# Side-chain requirements of a nanobody against a cupin barrel protein

The site examined on this cupin 2 conserved barrel domain-containing protein from Pseudomonadota posed a mixed chemical problem. Built mostly from loops, it set acidic and basic groups among aromatic rings and exposed backbone, so a binder had to cover nonpolar surface without stranding polar groups away from water. The binder was a 119-residue nanobody (VHH). Every structure here was computed, and every binding outcome was inferred from those structures rather than measured.

Target sequence: MVQITRIYSTDDGESHFDELTEECVESRNYADYSRAIDVYGLSFRETGSQANGEPDLGAWHVAPRRQYVLFMRGKTEIEVSDGEKRILTSGDVLLVEDTFGRGHRNRRLSRAPQLWAFVRSNAEKGIDEVIRRV

Starting nanobody: QVQLQESGGGLVQAGGSLRLSCAASGSTSNVLQTGWYRQAPGKEREFVAAIIRDGITKYRDSVKGRFTISRDNAKNTVYLQMNSLKPEDTAVYYCAAVAEIGNVVVAYWGQGTQVTVSS

Here is the predicted structure of the unmutated complex.
């Protein structure tokens, strides 16, 4: 069972956190497996060590698209427009769906280099729906 | 760089209609969504409606069924059709385009157009 933090927008344009669970659909040997999720893009972002004078806090922004963010290295506080804040660090999985409205902002909490993976996904539905959209 | 020009604001009686236009120029190929926001005096700017790259539309609950956002790709123009206007819809309406350049999300804003709904 995999816990995923999600950011989403309500129709008033405000952003919020909630939690999603990717249920185990197969268990074998010493591992549990979630469903396969169709994606259409993977990119990595590496940010070097924070320079002196570089601001910790980024600007408010919406997600550019529905995508997962896999936190591989580093520590970040994310604030949503309802005022809630969460700290995300190595091993955490975030799903950003706040593609309109006020969005969120990030505050970098670690000076060491950061590494994130962005995994683009259209699917909130089955695999055929994702393929049809691409 | 994207430039946005709003038009179509004005004075209208309650129950009336207006159509706002947001014409985009410049480097528009990276634009992911275009939306409308509004700000009444003494209040924070609030979301009204957006049209996303896939053509999906989103609306603030208080305007659903009354407002319709649409896009004319040939003219690089996004419209907001506002029907059944109420005094509480009075605000400056801003068009915003959200683009992704590299891995950076950038918002471009128009100058705003006044909408006044008299009772």
């Amino acid at each position: 069972m995999v816990q995923i933090t999600r950011i989403y927008s309500t129709d008033d344009g405000e952003s919020h956190f909630d939690e999603l669970t990717e249920e185990c659909v197969e268990s074998r040997n010493y591992a549990d497996y979630s469903r396969a999720i169709d994606v259409y893009g993977l990119s990595f972002r590496e940010t070097g060590s924070q320079a002196n004078g570089e601001p910790d806090l980024g600007a408010w922004h919406v997600a550019p698209r529905r995508q997962y963010v896999l936190f591989m290295r580093g520590k970040t506080e994310i604030e949503v427009s309802d005022g809630e804040k969460r700290i995300l660090t190595s091993g955490d999985v975030l799903l950003v769906e706040d593609t309109f409205g006020r969005g969120h902002r990030n505050r970098r909490l670690s000076r060491a280099p950061q590494l994130w993976a962005f995994v683009r996904s259209n699917a909130e539905k089955g695999i055929d729906e994702v393929i049809r959209r691409v | 760089q994207v430039q946005l020009q709003e038009s179509g604001g004005g004075l209208v009686q309650a129950g009336g209609s207006l159509r706002l236009s947001c014409a985009a120029s410049g480097s528009t190929s990276n634009v992911l969504q275009t939306g409308w926001y509004r700000q009444a005096p003494g209040k924070e700017r609030e979301f009204v409606a957006a049209i996303i790259r896939d053509g999906i539309t989103k609306y603030r609950d208080s305007v659903k069924g009354r407002f319709t956002i649409s896009r004319d790709n040939a003219k690089n123009t996004v419209y907001l059709q506002m029907n059944s206007l109420k005094p509480e819809d009075t605000a400056v309406y801003y068009c915003a385009a959200v683009a992704e350049i590299g891995n950076v999300v950038v918002a471009y804003w128009g100058q705003g157009t006044q909408v006044t709904v008299s009772s």

Residues are numbered sequentially along each chain, not by an antibody scheme. In the starting design, which served as the first lead, framework residues Tyr37, Phe47 and Lys58 lay against the target's Phe100–Gly101 segment, while framework Glu44 and Lys64 formed salt bridges with target Arg102 and Asp11, respectively. The binder's third complementarity-determining region (CDR3) met the target loop running from His61 to Arg65.

## 1. E100Q

With E100Q in place, predicted binding was weaker than for the starting design. Glu100 in CDR3 had rested on target Pro64 and formed a salt bridge with target Arg65. Glutamine has a similar shape but no charge, which suggested that the ion pair mattered, although the variant could not be placed reliably on the target.

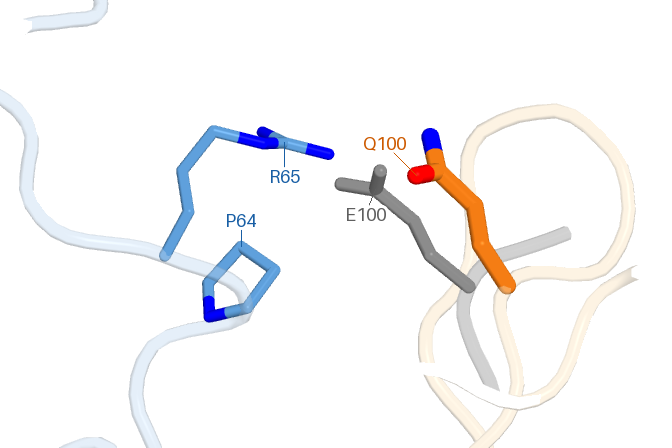
E100Q laid onto the earlier pose, with the old side chain gray, the new one orange, and target Pro64 and Arg65 blue. Only one of the repeated predictions is pictured each time, with dashes for its possible hydrogen bonds; only those that persist from model to model count as bonds in the text.

## 2. E100D

For the E100D variant, the computed affinity declined. Aspartate kept the negative charge on a side chain shorter by a methylene group. No dependable binding geometry emerged, but the result implied that pairing with target Arg65 required reach as well as charge.

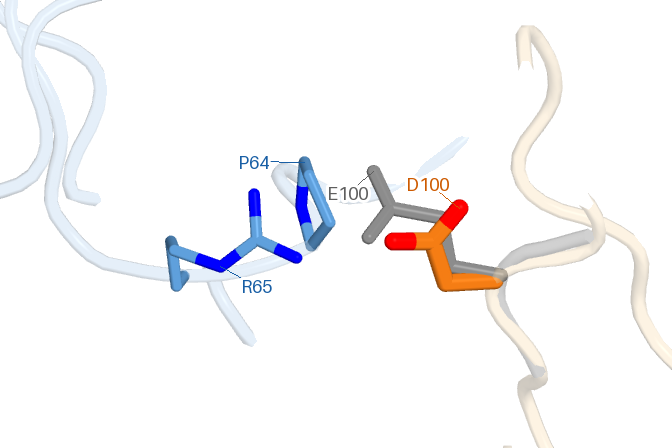
E100D superimposed on the earlier pose, beside target Pro64 and Arg65.

## 3. I52S

I52S was predicted to weaken binding. Ile52 in CDR2 had only grazed target Thr99, and the serine variant's placement was uncertain, so the contacts explained little. A small polar residue may have removed useful nonpolar bulk.

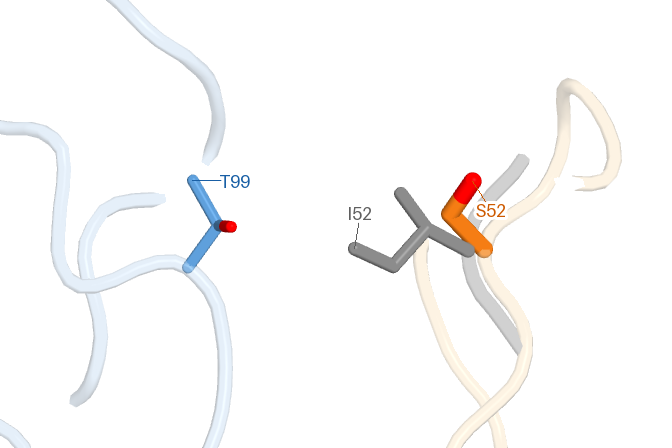
I52S overlaid on the earlier pose, near target Thr99.

## 4. E100W

If tested, E100W would be expected to fall behind the current lead, still the starting design. Tryptophan offered a broad ring near target Pro64 but no charge for target Arg65, and the complex was not modelled with confidence. Extra surface apparently could not replace the salt bridge, and the binder kept Glu100.

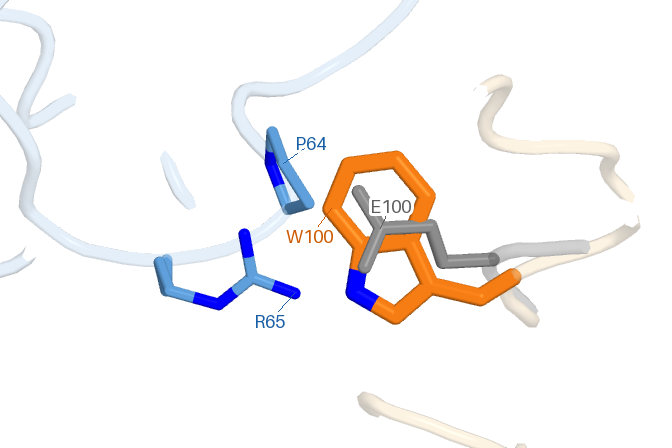
E100W laid onto the earlier pose, with target Pro64 and Arg65.

## 5. V105G

With V105G in place, modelled binding was far stronger than for the current lead. Val105 in CDR3 had leaned against target His61 and Pro64, whereas glycine formed a backbone-to-backbone hydrogen bond with target Val62. Nearby, binder Asn103 gained a backbone hydrogen bond to target Gln67 and contact with target Phe118, and binder Val104 reached target Leu57. Removing the branched side chain probably let the two main chains approach. This design became the lead.

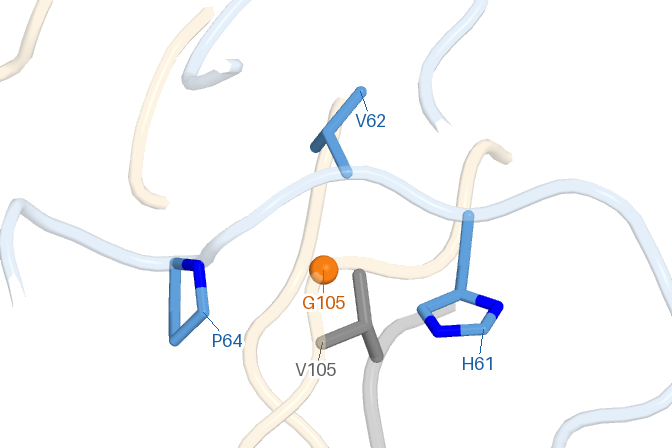
V105G beside target His61, Val62 and Pro64.

## 6. V104R

For the V104R variant, the predicted affinity improved. Binder Val104 had touched target Leu57 and His61; arginine retained only His61, and binder Asn103 lost its backbone hydrogen bond to target Gln67. These losses did not account for the improvement. The swap was carried forward.

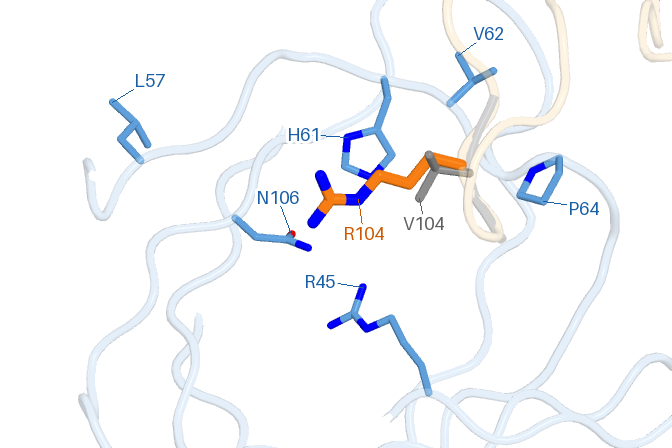
V104R among target residues including Arg45, Leu57 and His61.

## 7. I52F and R104Q

Together, I52F and R104Q were predicted to strengthen binding greatly. In the current lead, Ile52 had no persistent contact with the target, but phenylalanine extended its ring onto target Thr99. Binder Gln104 lay against target His61, as arginine had. The new aromatic packing was a plausible cause, though this design alone could not separate the swaps. Both entered the lead.

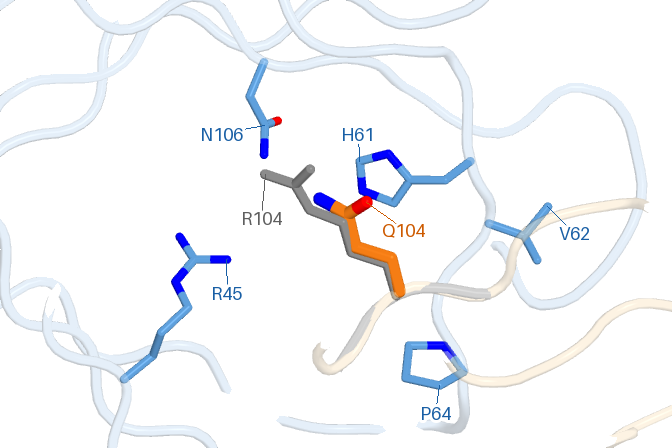
R104Q with target Arg45, His61, Val62, Pro64 and Asn106.

## 8. V98S and N103F

In a test, the V98S and N103F pair would be expected to trail the current lead. Binder position 98 only brushed target Val62 with either residue. Binder Asn103 had hydrogen-bonded to target Gln67 and touched target Phe118. Phenylalanine spread across target Ser43, Arg45 and Phe118, with a backbone hydrogen bond to Gln67, and binder Gly102 gained a backbone hydrogen bond to target Arg45. Broader contact thus did not ensure a better design, but neither swap could be blamed individually. Both were dropped.

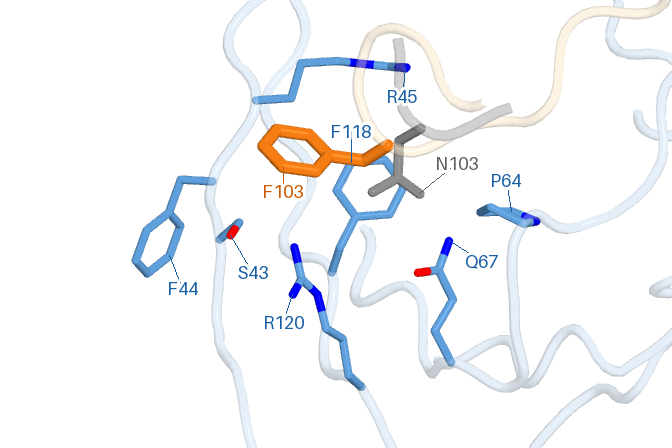
N103F among target residues including Ser43, Arg45, Gln67 and Phe118.

## 9. Q104R

With Q104R in place, computed binding was about the same as for the current lead. Arginine kept the contact with target His61 and brought a like charge near target Arg45, at no evident net cost. Because this reversal retained binder Phe52, it pointed to I52F as the main source of the gain in design 7. The lead kept Gln104.

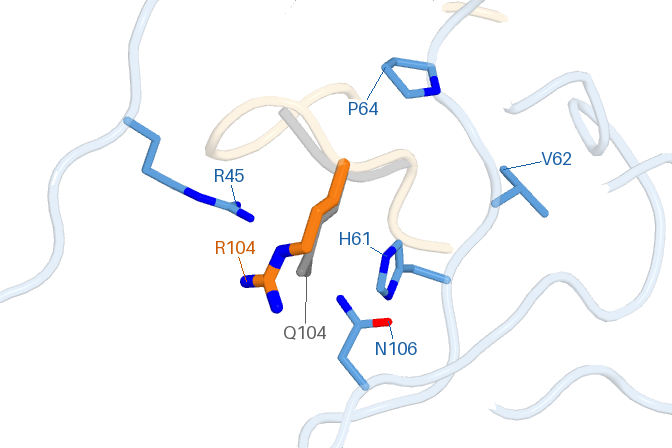
Q104R with nearby target residues, including Arg45 and His61.

## 10. Y59S

For the Y59S variant, the modelled affinity held steady. Tyrosine and serine at this CDR2 position both made only glancing contact with target Asp11, suggesting that the ring contributed little to the interface. The swap was not retained.

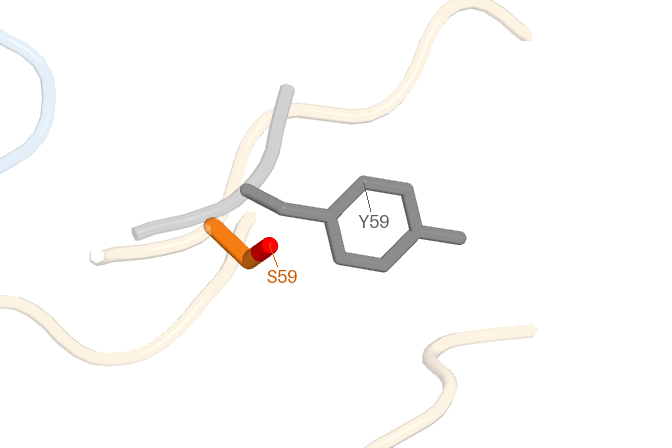
Y59S, with no target residue close enough to be drawn.

## 11. Q104N and G105Q

Q104N and G105Q together were predicted to weaken binding severely. In the current lead, Gln104 lay on target His61 and Gly105 bonded to the backbone of target Val62; the variant had no trustworthy placement. A side chain at binder position 105 may have obstructed that close approach, although shortening residue 104 could also have contributed.

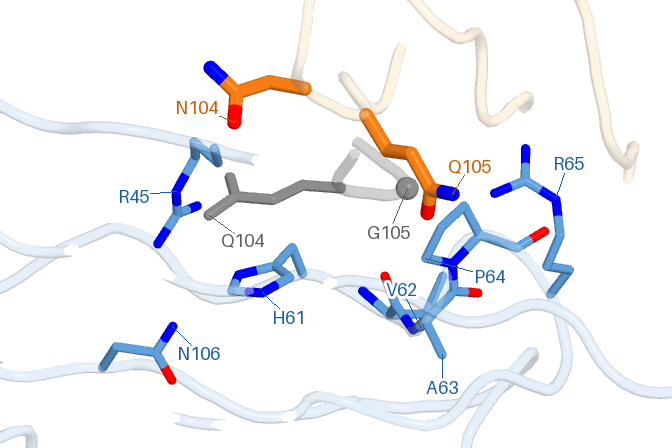
Q104N and G105Q overlaid on the earlier pose, near target Arg45, Asn106 and His61 through Arg65.

## 12. F52Y

If tested, F52Y would be expected to come out behind the current lead. Tyrosine preserved the binder's packing against target Thr99 and added a hydrogen bond to it. A hydroxyl group must shed water to enter an interface, and the new bond may not have repaid that cost. The binder kept Phe52.

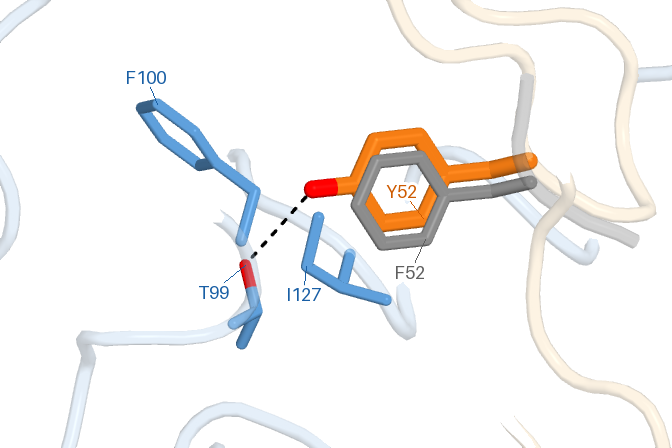
F52Y beside target Thr99, Phe100 and Ile127.

## 13. G105A

With G105A in place, predicted binding was weaker than for the current lead. Alanine touched target Val62 and Pro64 but lost the main-chain hydrogen bond to Val62. Binder Asn103 exchanged its hydrogen bond to target Gln67 for one to target Arg65, binder Gln104 left target His61, and binder Glu100 gained a salt bridge with target Arg120. Even a methyl group seemed enough to shift CDR3 into a poorer arrangement, so glycine remained.

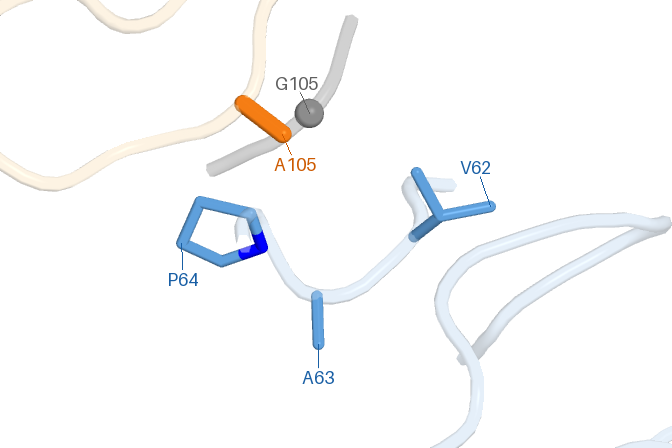
G105A against target Val62, Ala63 and Pro64.

## 14. A107F

For the A107F variant, the computed affinity improved. Ala107 in CDR3 had made no lasting contact, whereas phenylalanine reached target Trp60, His61 and Val62. Binder Val98 also settled against target Val62. The ring probably covered a largely nonpolar patch that alanine was too short to use, and this design became the lead.

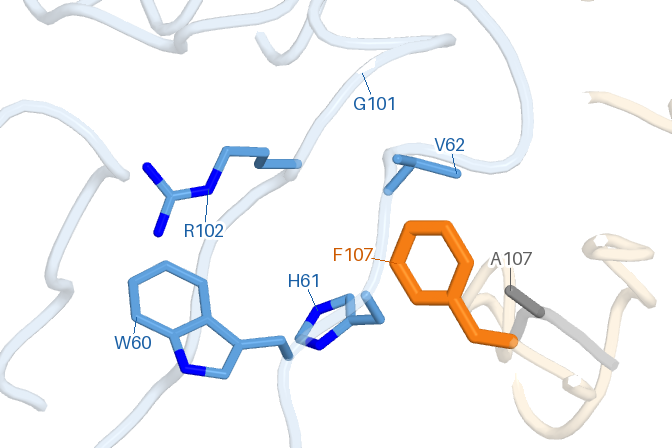
A107F with target Trp60, His61, Val62, Gly101 and Arg102.

## 15. G105L

G105L was predicted to weaken binding sharply. Leucine sat on target His61 and Pro64, as the original valine had, and the backbone bond to target Val62 disappeared. The binder also lost contacts from Phe47 to target Asp12, from Glu100 to target Pro64 and from Asn103 to target Gln67, while its Asp61 came against target Asp11. Bulk here appeared to disturb the interface as far away as the framework, and the swap was discarded.

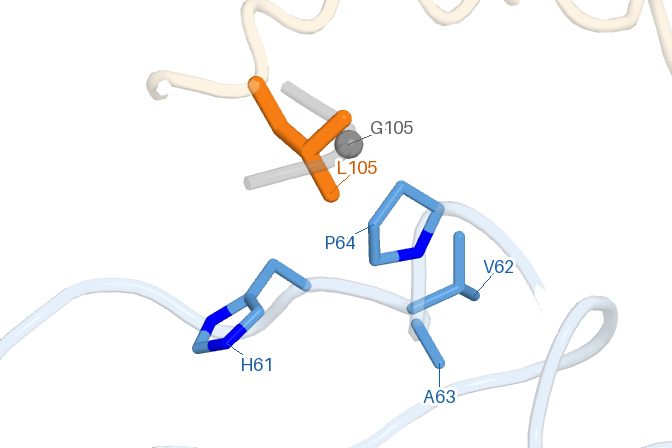
G105L, with the old binder laid onto the new pose beside target His61 through Pro64.

## What the target wanted from a binder

Design 14 was the best overall, with predicted binding far stronger than that of the start. It carried I52F, V104Q, V105G and A107F.

Final nanobody: QVQLQESGGGLVQAGGSLRLSCAASGSTSNVLQTGWYRQAPGKEREFVAAIFRDGITKYRDSVKGRFTISRDNAKNTVYLQMNSLKPEDTAVYYCAAVAEIGNQGVFYWGQGTQVTVSS

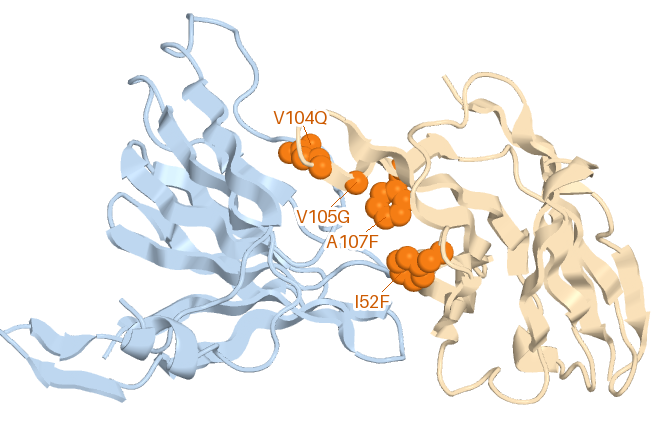
The final complex, with the target pale blue, the binder pale orange and side chains that differ from the start as orange spheres.

The predictions favored a CDR3 lying close against the target's Trp60–Arg65 loop. On the binder, this meant glycine at 105 for backbone pairing with target Val62, glutamate at 100 to reach target Arg65, and phenylalanine at 107 to cover target Trp60 through Val62. Binder position 104 accepted glutamine or arginine against target His61. Binder Asn103 engaged target Gln67 and Phe118, though it was never varied alone.

At target Thr99 and Phe100, the models preferred phenylalanine at binder position 52. Framework Tyr37, Phe47, Lys58 and Arg60, with the salt bridges from binder Glu44 and Lys64, supported the interface, as did CDR1 Leu32 and Gln33, but their contributions went untested.

The predictions argued against adding a side chain at binder position 105, shortening or neutralizing the acid at 100, and placing serine or tyrosine at 52. They favored nonpolar bulk where target surface lay unused, and no bulk where the two backbones could meet.